User: My target is a SpoVT-AbrB domain-containing protein from Caldibacillus thermoamylovorans: MQLLNKWIKENVEVSLNKNNSIILPKWIRMKNDIIPGQEVIVSTHSGEIYIKRKLNESLENQMIISSRGSLWIPVEIRNRVKVESGTSFEVYTNDKKELKLVPVIKNIEKINN
The starting antibody Fv is: VH: QVQLQQSGADLVRPGASVKLSCTASGFTITSYLMHWVKQRPEQGLEWIGRIVAQSGNTKYAPKFQDKATLTADTSSNTAYLQLSSLTSEDTAVYYCGRGVSLSSWGQGTTLTVSS VL: DIVMTQSQKLMSTSVGDRVSITCKASQIVDEQLAWYQQKPGQSPKPLIYLAEDRHTGVPDRFTGSGSGTDFTLTINNVQSDDLADYFCLQFLSKLRTFGAGTKLELK

The two are predicted to dock like this:
Amino acid sequence: MQLLNKWIKENVEVSLNKNNSIILPKWIRMKNDIIPGQEVIVSTHSGEIYIKRKLNESLENQMIISSRGSLWIPVEIRNRVKVESGTSFEVYTNDKKELKLVPVIKNIEKINN
Amino acid sequence: QVQLQQSGADLVRPGASVKLSCTASGFTITSYLMHWVKQRPEQGLEWIGRIVAQSGNTKYAPKFQDKATLTADTSSNTAYLQLSSLTSEDTAVYYCGRGVSLSSWGQGTTLTVSS
Amino acid sequence: DIVMTQSQKLMSTSVGDRVSITCKASQIVDEQLAWYQQKPGQSPKPLIYLAEDRHTGVPDRFTGSGSGTDFTLTINNVQSDDLADYFCLQFLSKLRTFGAGTKLELK
């Protein structure tokens, strides 16, 4: 079994703010070699948001991480994962210094459906 | 050390086509969006379009959809802007730029379209 | 298209002054806004990205502010080297658009 694909849950949650951005804490950014102005590729799979540093690939959703750790989440991604301002995410990282955001589902919303 | 070196000034006749180049050093163009921008004094800066060099995927501003063609040659680390059916309105300085927010710019190429 | 409006085309100032240059978007662009400085015969120089973040080497007397639709570039203690054209750019949309520019000149 290859350990390179293992996701490690970090002890932090981040929230989608009113400007449709999340803020990555400095220790997360330092641990993953994310510098001010870092361009990243934002993608989605199975209701989760993936953030990886720029590779020799082209993706429509290339974004910039601010000096404060703010990252805008594209509207296309927000629509696919069905999240809005105020949604919280658990943060996961791996050995490739990639990040995964997993939405925290509110129990009240599940009860109503 | 990051540099975008553009081709030299060009003088062309109306109706012709021209191909401007932008060669990158200090980075590979496959790692960044590559943009082209037109500047005339009375119209300021106009974004022409951008290319993703590895796939050849392009997006153009509507004004330039039928005027401009963006290409890239990854082996020479060079982006190109081709302008067709030239008129006097195409007389301008043309810049290439790199990145999501155009964080690096070439020196510009002056194009003059004259009879 | 998102229209970026810089309502002041020309501003006269003196060395030591504080100057504010505005840029208004026709629709919300959140924080996806950049500022550039351009001197005659030169290419644009990046000043600010993401509305408020200075590029490396940009003096701290240059300050960006705003979000949504209304943005401001403030230059404190204007120096003669700051006399230039200033442009904003929105990059929220896949179709980037520039403001028409504001020229800062010495009175």
């Amino acid at each position: 079994m290859q350990l390179l694909n293992k996701w490690i849950k970090e002890n932090v949650e981040v929230s989608l703010n009113k400007n449709n951005s999340i803020i990555l804490p400095k220790w997360i950014r330092m641990k993953n070699d994310i510098i001010p102005g870092q361009e990243v590729i934002v993608s989605t799979h199975s209701g989760e948001i993936y953030i990886k540093r720029k590779l020799n690939e082209s993706l429509e959703n290339q974004m910039i991480i601010s000096s404060r750790g703010s990252l805008w989440i594209p509207v296309e991604i927000r629509n696919r994962v069905k999240v809005e301002s105020g949604t919280s995410f658990e943060v996961y990282t791996n050995d490739k210094k990639e990040l995964k955001l997993v939405p925290v589902i509110k129990n009240i919303e599940k009860i109503n459906n | 050390q990051v540099q975008l070196q553009q081709s030299g000034a060009d003088l062309v006749r109306p109706g012709a086509s021209v191909k401007l180049s932008c060669t990158a050093s200090g980075f590979t163009i496959t790692s960044y969006l590559m943009h082209w921008v037109k500047q005339r004094p009375e119209q300021g800066l106009e974004w022409i379009g951008r290319i993703v060099a590895q796939s050849g995927n392009t997006k153009y501003a509507p004004k330039f959809q039928d005027k401009a063609t963006l290409t890239a040659d990854t082996s020479s680390n060079t982006a190109y802007l081709q302008l067709s059916s030239l008129t006097s309105e195409d007389t301008a300085v043309y810049y290439c730029g790199r990145g999501v927010s155009l964080s690096s710019w070439g020196q510009g190429t002056t194009l003059t379209v004259s009879s | 298209d998102i229209v970026m409006t810089q309502s002041q085309k020309l501003m006269s100032t003196s060395v030591g002054d504080r100057v504010s240059i505005t840029c208004k978007a026709s629709q919300i662009v959140d924080e996806q806004l950049a500022w550039y400085q351009q001197k005659p015969g030169q290419s644009p120089k990046p000043l600010i990205y993401l509305a408020e973040d200075r590029h490396t080497g940009v003096p701290d007397r240059f300050t960006g502010s705003g979000s949504g639709t209304d943005f401001t570039l403030t230059i404190n203690n204007v120096q003669s080297d700051d006399l230039a054209d200033y442009f904003c750019l929105q990059f929220l949309s896949k179709l980037r658009t520039f403001g028409a520019g504001t020229k800062l000149e010495l009175k």
How does it sit?

Reply: All structures and outcomes here are predictions, with no measurements behind them. Numbering is sequential along each chain; H: and L: mark the heavy and light chains, and target residues have no prefix.

H:V100, L:Y49, L:L50 and L:F91 surround the target's I64, while L:D30, L:Q32 and L:L92 meet W72. H:Y32 rests against E39, which also hydrogen-bonds to the H:V100 backbone.

User: L:L50W would impair recognition of the target. True?

Reply: True, predicted recognition is severely impaired. The CDR-L2 leucine fits against I64 and S66, whereas the mutant has no reliable binding mode. The indole is probably too large there.

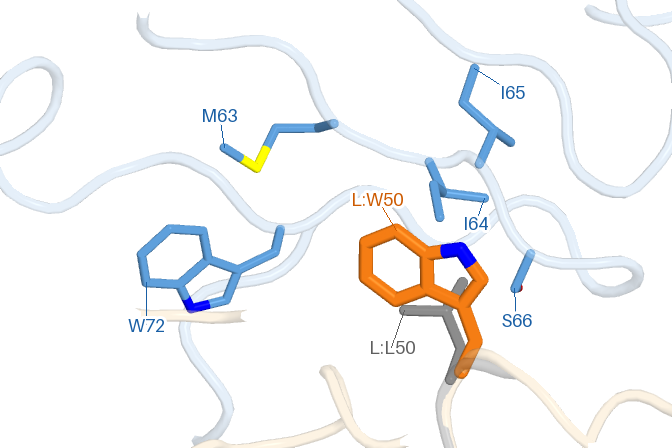
L:L50W overlaid on the earlier pose near I64 and S66, with the old side chain gray, the new one orange and target residues blue. Dashes in these pictures mark polar contacts in a single prediction; only those that persist from model to model count as bonds in the text.

User: H:G99F/L:D30E: keep or toss, binding-wise?

Reply: Toss; predicted binding worsens greatly. H:G99 originally grazes E39, and L:D30 hydrogen-bonds to W72. The mutant cannot be placed confidently. A ring replacing glycine may distort CDR-H3, but either mutation could be responsible.

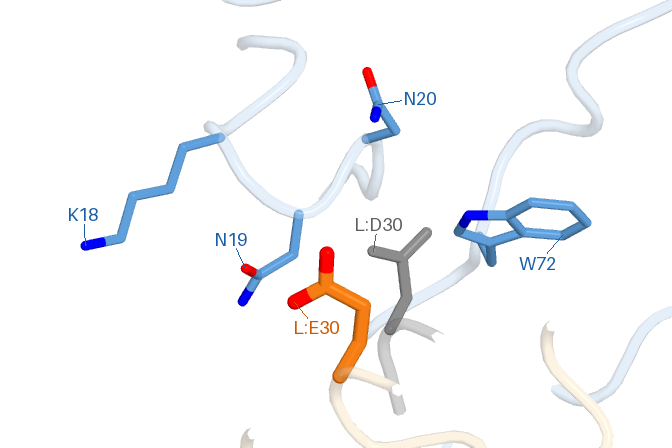
L:D30E beside N19, N20 and W72.

User: Does H:S101Y/L:Y49F weaken the interaction?

Reply: No, the modelled interaction is essentially unaffected, so the starting design stays. L:F49 still covers G37 and I64 but lacks the hydroxyl that bonds to the G37 backbone. H:Y101 reaches I64 better than serine, and the H:S31 backbone bonds to Q62, while L:F91 leaves I64. Gains and losses may cancel.

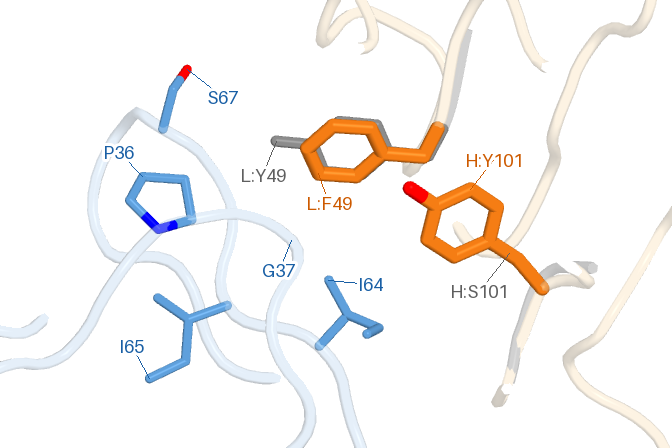
L:Y49F and H:S101Y near G37 and I64.

User: H:Q54L/L:Y49W would impair recognition. True?

Reply: True, predicted recognition falls sharply, with no dependable pose. H:Q54 only skims N56 and E57, while the framework residue L:Y49 lies against G37 and I64. Crowding by tryptophan seems the likelier cause, though it is not isolated.

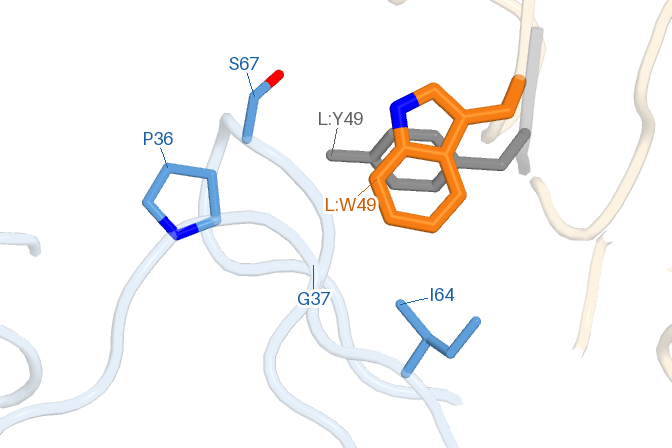
L:Y49W near P36, G37 and I64.

User: H:S31D: keep or toss?

Reply: Either. Predicted binding is unaffected, and serine stays. This CDR-H1 position brushes L55 before and Q62 after, so the added charge apparently finds no partner.

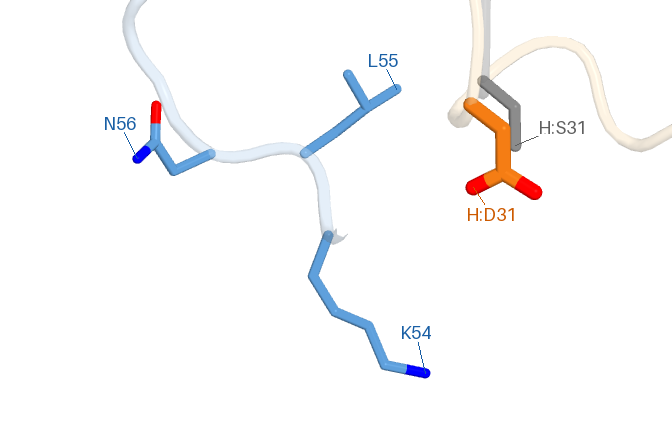
H:S31D with K54, L55 and N56.

User: Does H:Y32K/L:L92V weaken the interaction?

Reply: No, it is predicted to tighten, making this the best design so far. H:K32 replaces ring packing on E39 with a salt bridge, matching that acidic residue. In CDR-L3, the smaller valine still contacts W72. Both mutations carry forward, and neither can claim the gain alone.

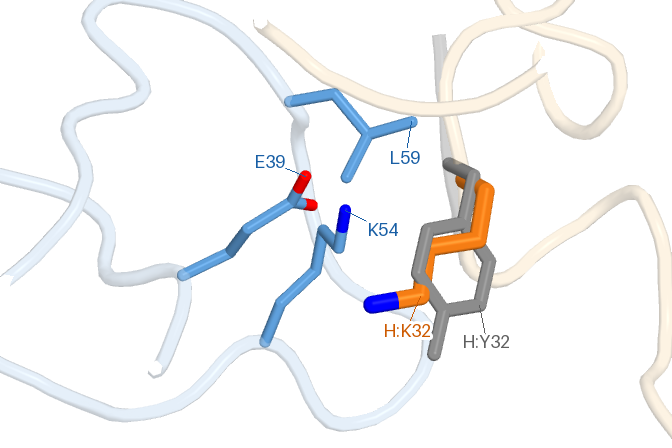
H:Y32K with E39, K54 and L59.

User: Adding H:S31Y/L:L50Y would impair recognition. True?

Reply: True, computed recognition is far poorer, and no convincing pose emerges. H:S31 hardly reaches K54 and N56, whereas L:L50 sits against I64 and S66. The resemblance to L:L50W suggests that site lacks room for an aromatic ring, although H:Y31 may contribute.

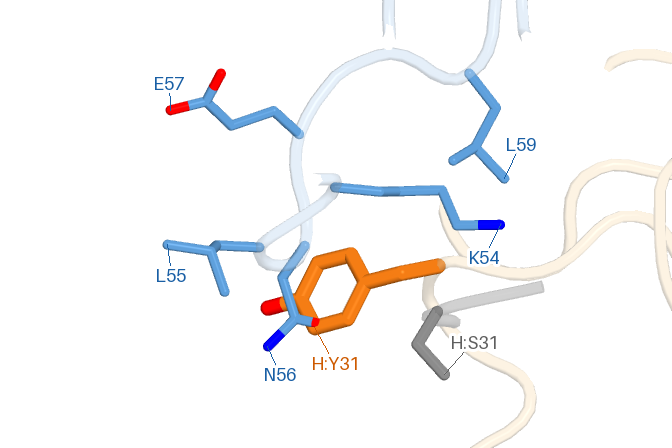
H:S31Y overlaid on the earlier pose near K54, L55 and N56.

User: L:D30F/L:Y49P: keep or toss?

Reply: Toss; predicted binding worsens. L:F30 spreads over N19, N20 and W72 but loses aspartate's hydrogen bond. Proline gives up G37 and scarcely reaches I64. New contacts from L:E31 to S70 and L:K94 to E60 apparently do not compensate.

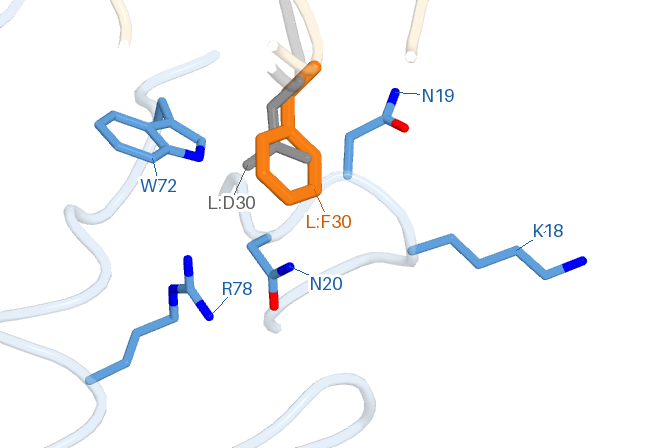
L:D30F beside N19, N20 and W72.

User: Does H:K32Y/L:E52L weaken the interaction?

Reply: No, the predicted interaction is about the same, and neither mutation is adopted. Tyrosine rests on E39 in place of the salt bridge, and L:L52 loses glutamate's bridge to R68. New contacts from H:S31 to L55 and Q62, and from L:D30 to N19, may offset this. That cautions against crediting lysine alone for the earlier gain.

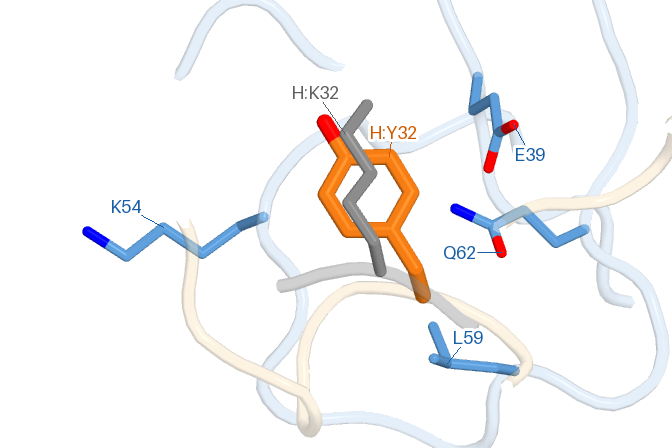
H:K32Y with E39, L59 and Q62.

User: L:E31M would impair recognition. True?

Reply: Not true; recognition is predicted to improve, and this becomes the best design so far. In CDR-L1, methionine lies against N19 where glutamate makes a hydrogen bond. Neighbouring L:D30 gains contact with N19 and a bond to N20, although H:L33 leaves Q62 and L:Y49 loses its G37 bond. A neutral, flexible side chain may be easier to shield from water here than a carboxylate.

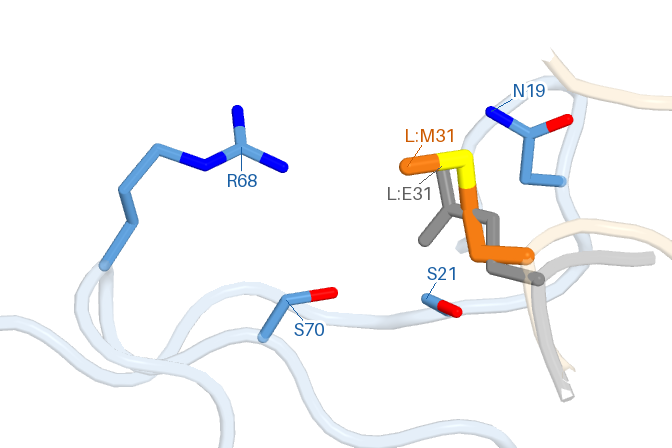
L:E31M with N19, R68 and S70.

User: L:D30A on that design: keep or toss?

Reply: Either. Expected binding is unchanged, and aspartate stays. Alanine still touches W72 but forfeits the bonds to N20 and W72. Both it and L:M31 lose N19, while H:L33 regains Q62. Those hydrogen bonds therefore look dispensable.

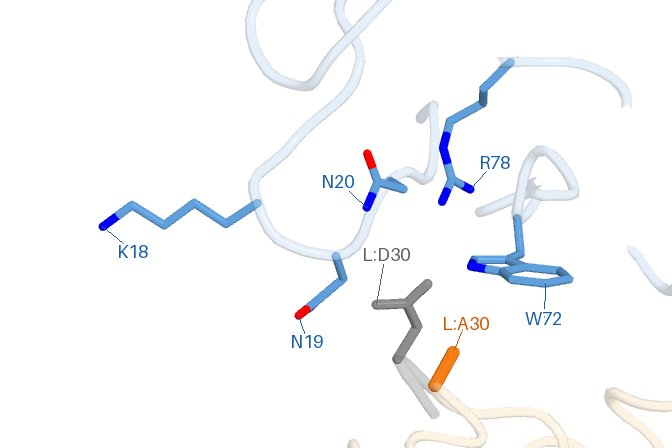
L:D30A beside N19, N20 and W72.

User: Does L:L50I weaken the interaction?

Reply: Yes, it weakens the modelled interaction, so leucine stays. Isoleucine retains S66 but loses I64, and the L:D30 bond to N20 and L:M31 contact with N19 disappear. The two side chains are the same size, so branching nearer the backbone probably spoils the fit.

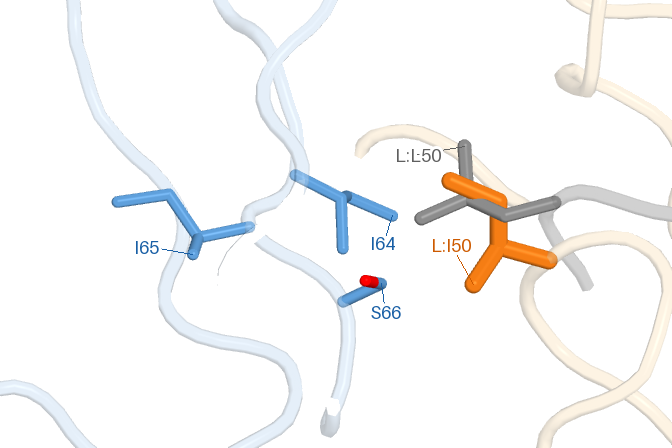
L:L50I with I64, I65 and S66.

User: L:D30T/L:Y49G would impair recognition. True?

Reply: True, predicted recognition suffers, and the mutant is dropped. Threonine touches W72 without aspartate's hydrogen bonds, and glycine abandons G37 and I64. Contact with N19 also goes, and L:Q32 leaves W72. Since L:D30A is tolerated, the missing tyrosine ring is the stronger suspect.

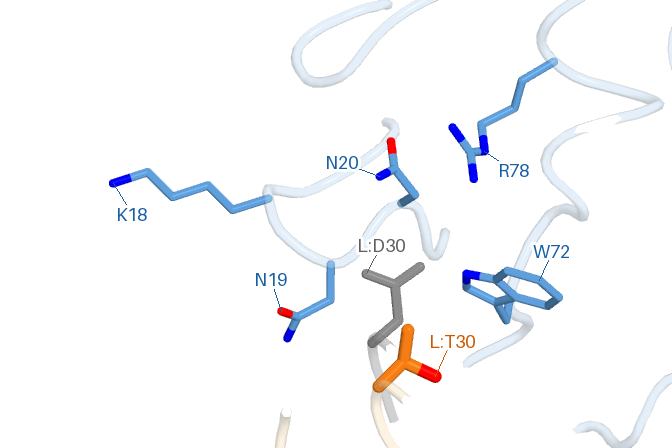
L:D30T beside N19, N20 and W72.

User: H:V100I: keep or toss?

Reply: Toss; computed binding worsens. Isoleucine preserves this CDR-H3 position's backbone bond to E39 and its packing against E39, Q62 and I64. It even adds M63, and L:Y49 recovers its G37 bond. The contacts do not explain the decline.

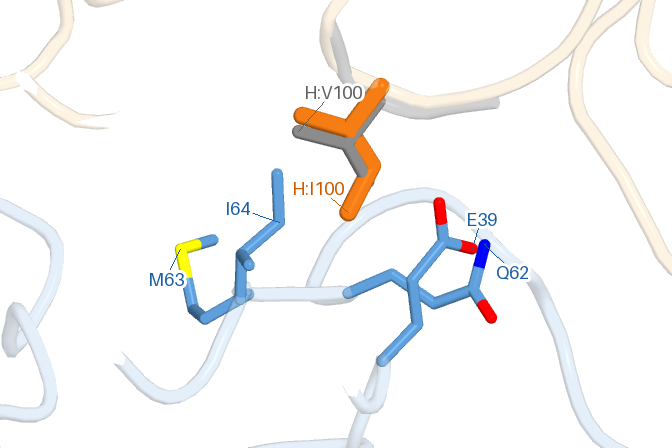
H:V100I with E39, Q62, M63 and I64.

User: Does H:T30K weaken the interaction?

Reply: No, the predicted interaction is essentially unaffected, and threonine stays. Threonine grazes L59, and lysine only skims L55 and L59, neither of which complements its charge. H:S31 gains L55 and L:Y49 bonds to G37, without evident benefit.

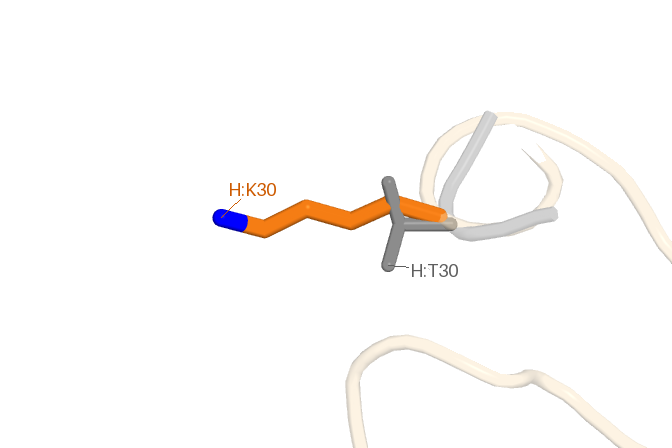
H:T30K, with no target residue close enough to draw.

User: H:Q54H would impair recognition. True?

Reply: Not true; predicted recognition stays steady, so glutamine remains. It hardly reaches E57, while histidine leans on N56. This CDR-H2 contact is probably too peripheral to matter much.

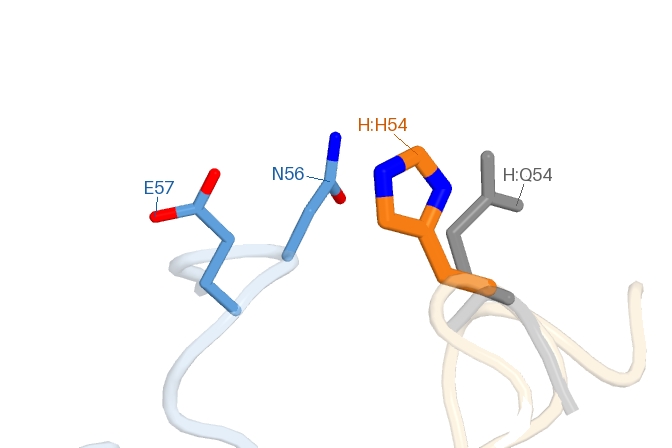
H:Q54H with N56 and E57.

User: H:N57F: keep or toss?

Reply: Either. Modelled binding is unaffected, and asparagine stays. Its hydrogen bond to E60 disappears, and phenylalanine makes no lasting contact. Water may satisfy that loop glutamate about equally well.

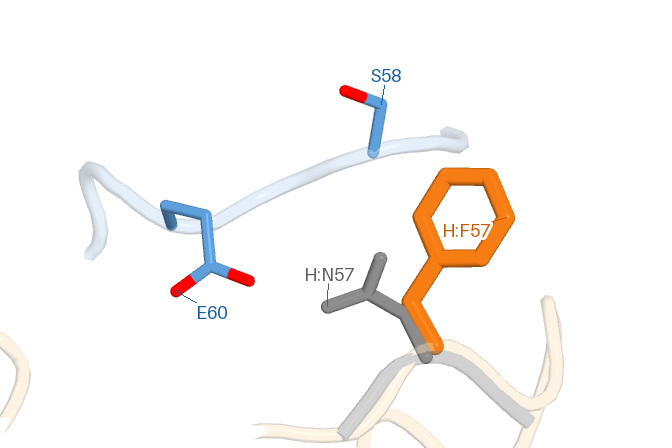
H:N57F with S58 and E60.

User: Which design is best overall?

Reply: The one carrying H:Y32K/L:E31M/L:L92V: VH: QVQLQQSGADLVRPGASVKLSCTASGFTITSKLMHWVKQRPEQGLEWIGRIVAQSGNTKYAPKFQDKATLTADTSSNTAYLQLSSLTSEDTAVYYCGRGVSLSSWGQGTTLTVSS VL: DIVMTQSQKLMSTSVGDRVSITCKASQIVDMQLAWYQQKPGQSPKPLIYLAEDRHTGVPDRFTGSGSGTDFTLTINNVQSDDLADYFCLQFVSKLRTFGAGTKLELK
It is predicted to bind far better than the start, with moderate confidence in the modelled interface.

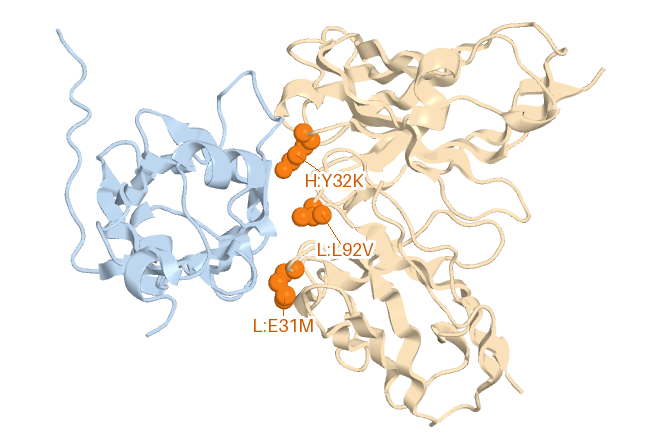
The final complex, with the target pale blue, the binder pale orange and the mutated side chains as orange spheres.

User: What does this target want from a binder?

Reply: The predictions favor a closely fitted hydrophobic cluster around the strand residue I64: valine at H:100, leucine at L:50 and a tyrosine-sized ring at L:49, alongside L:F91. Near N19 they prefer methionine to glutamate at L:31. W72 is covered by L:Q32, L:V92 and a small residue at L:30, either aspartate or alanine.

Complementary charges surround these patches: H:K32 meets E39, L:E52 meets R68, H:R50 meets E60, and L:K94 meets E60 and E76. The first two pairings appear replaceable, and the others are untested.

The predictions argue against large aromatics or isoleucine at L:50, and against isoleucine at H:100. Less certainly, because the evidence comes from paired mutations, they also disfavor bulk at H:99 and enlarging or removing the ring at L:49.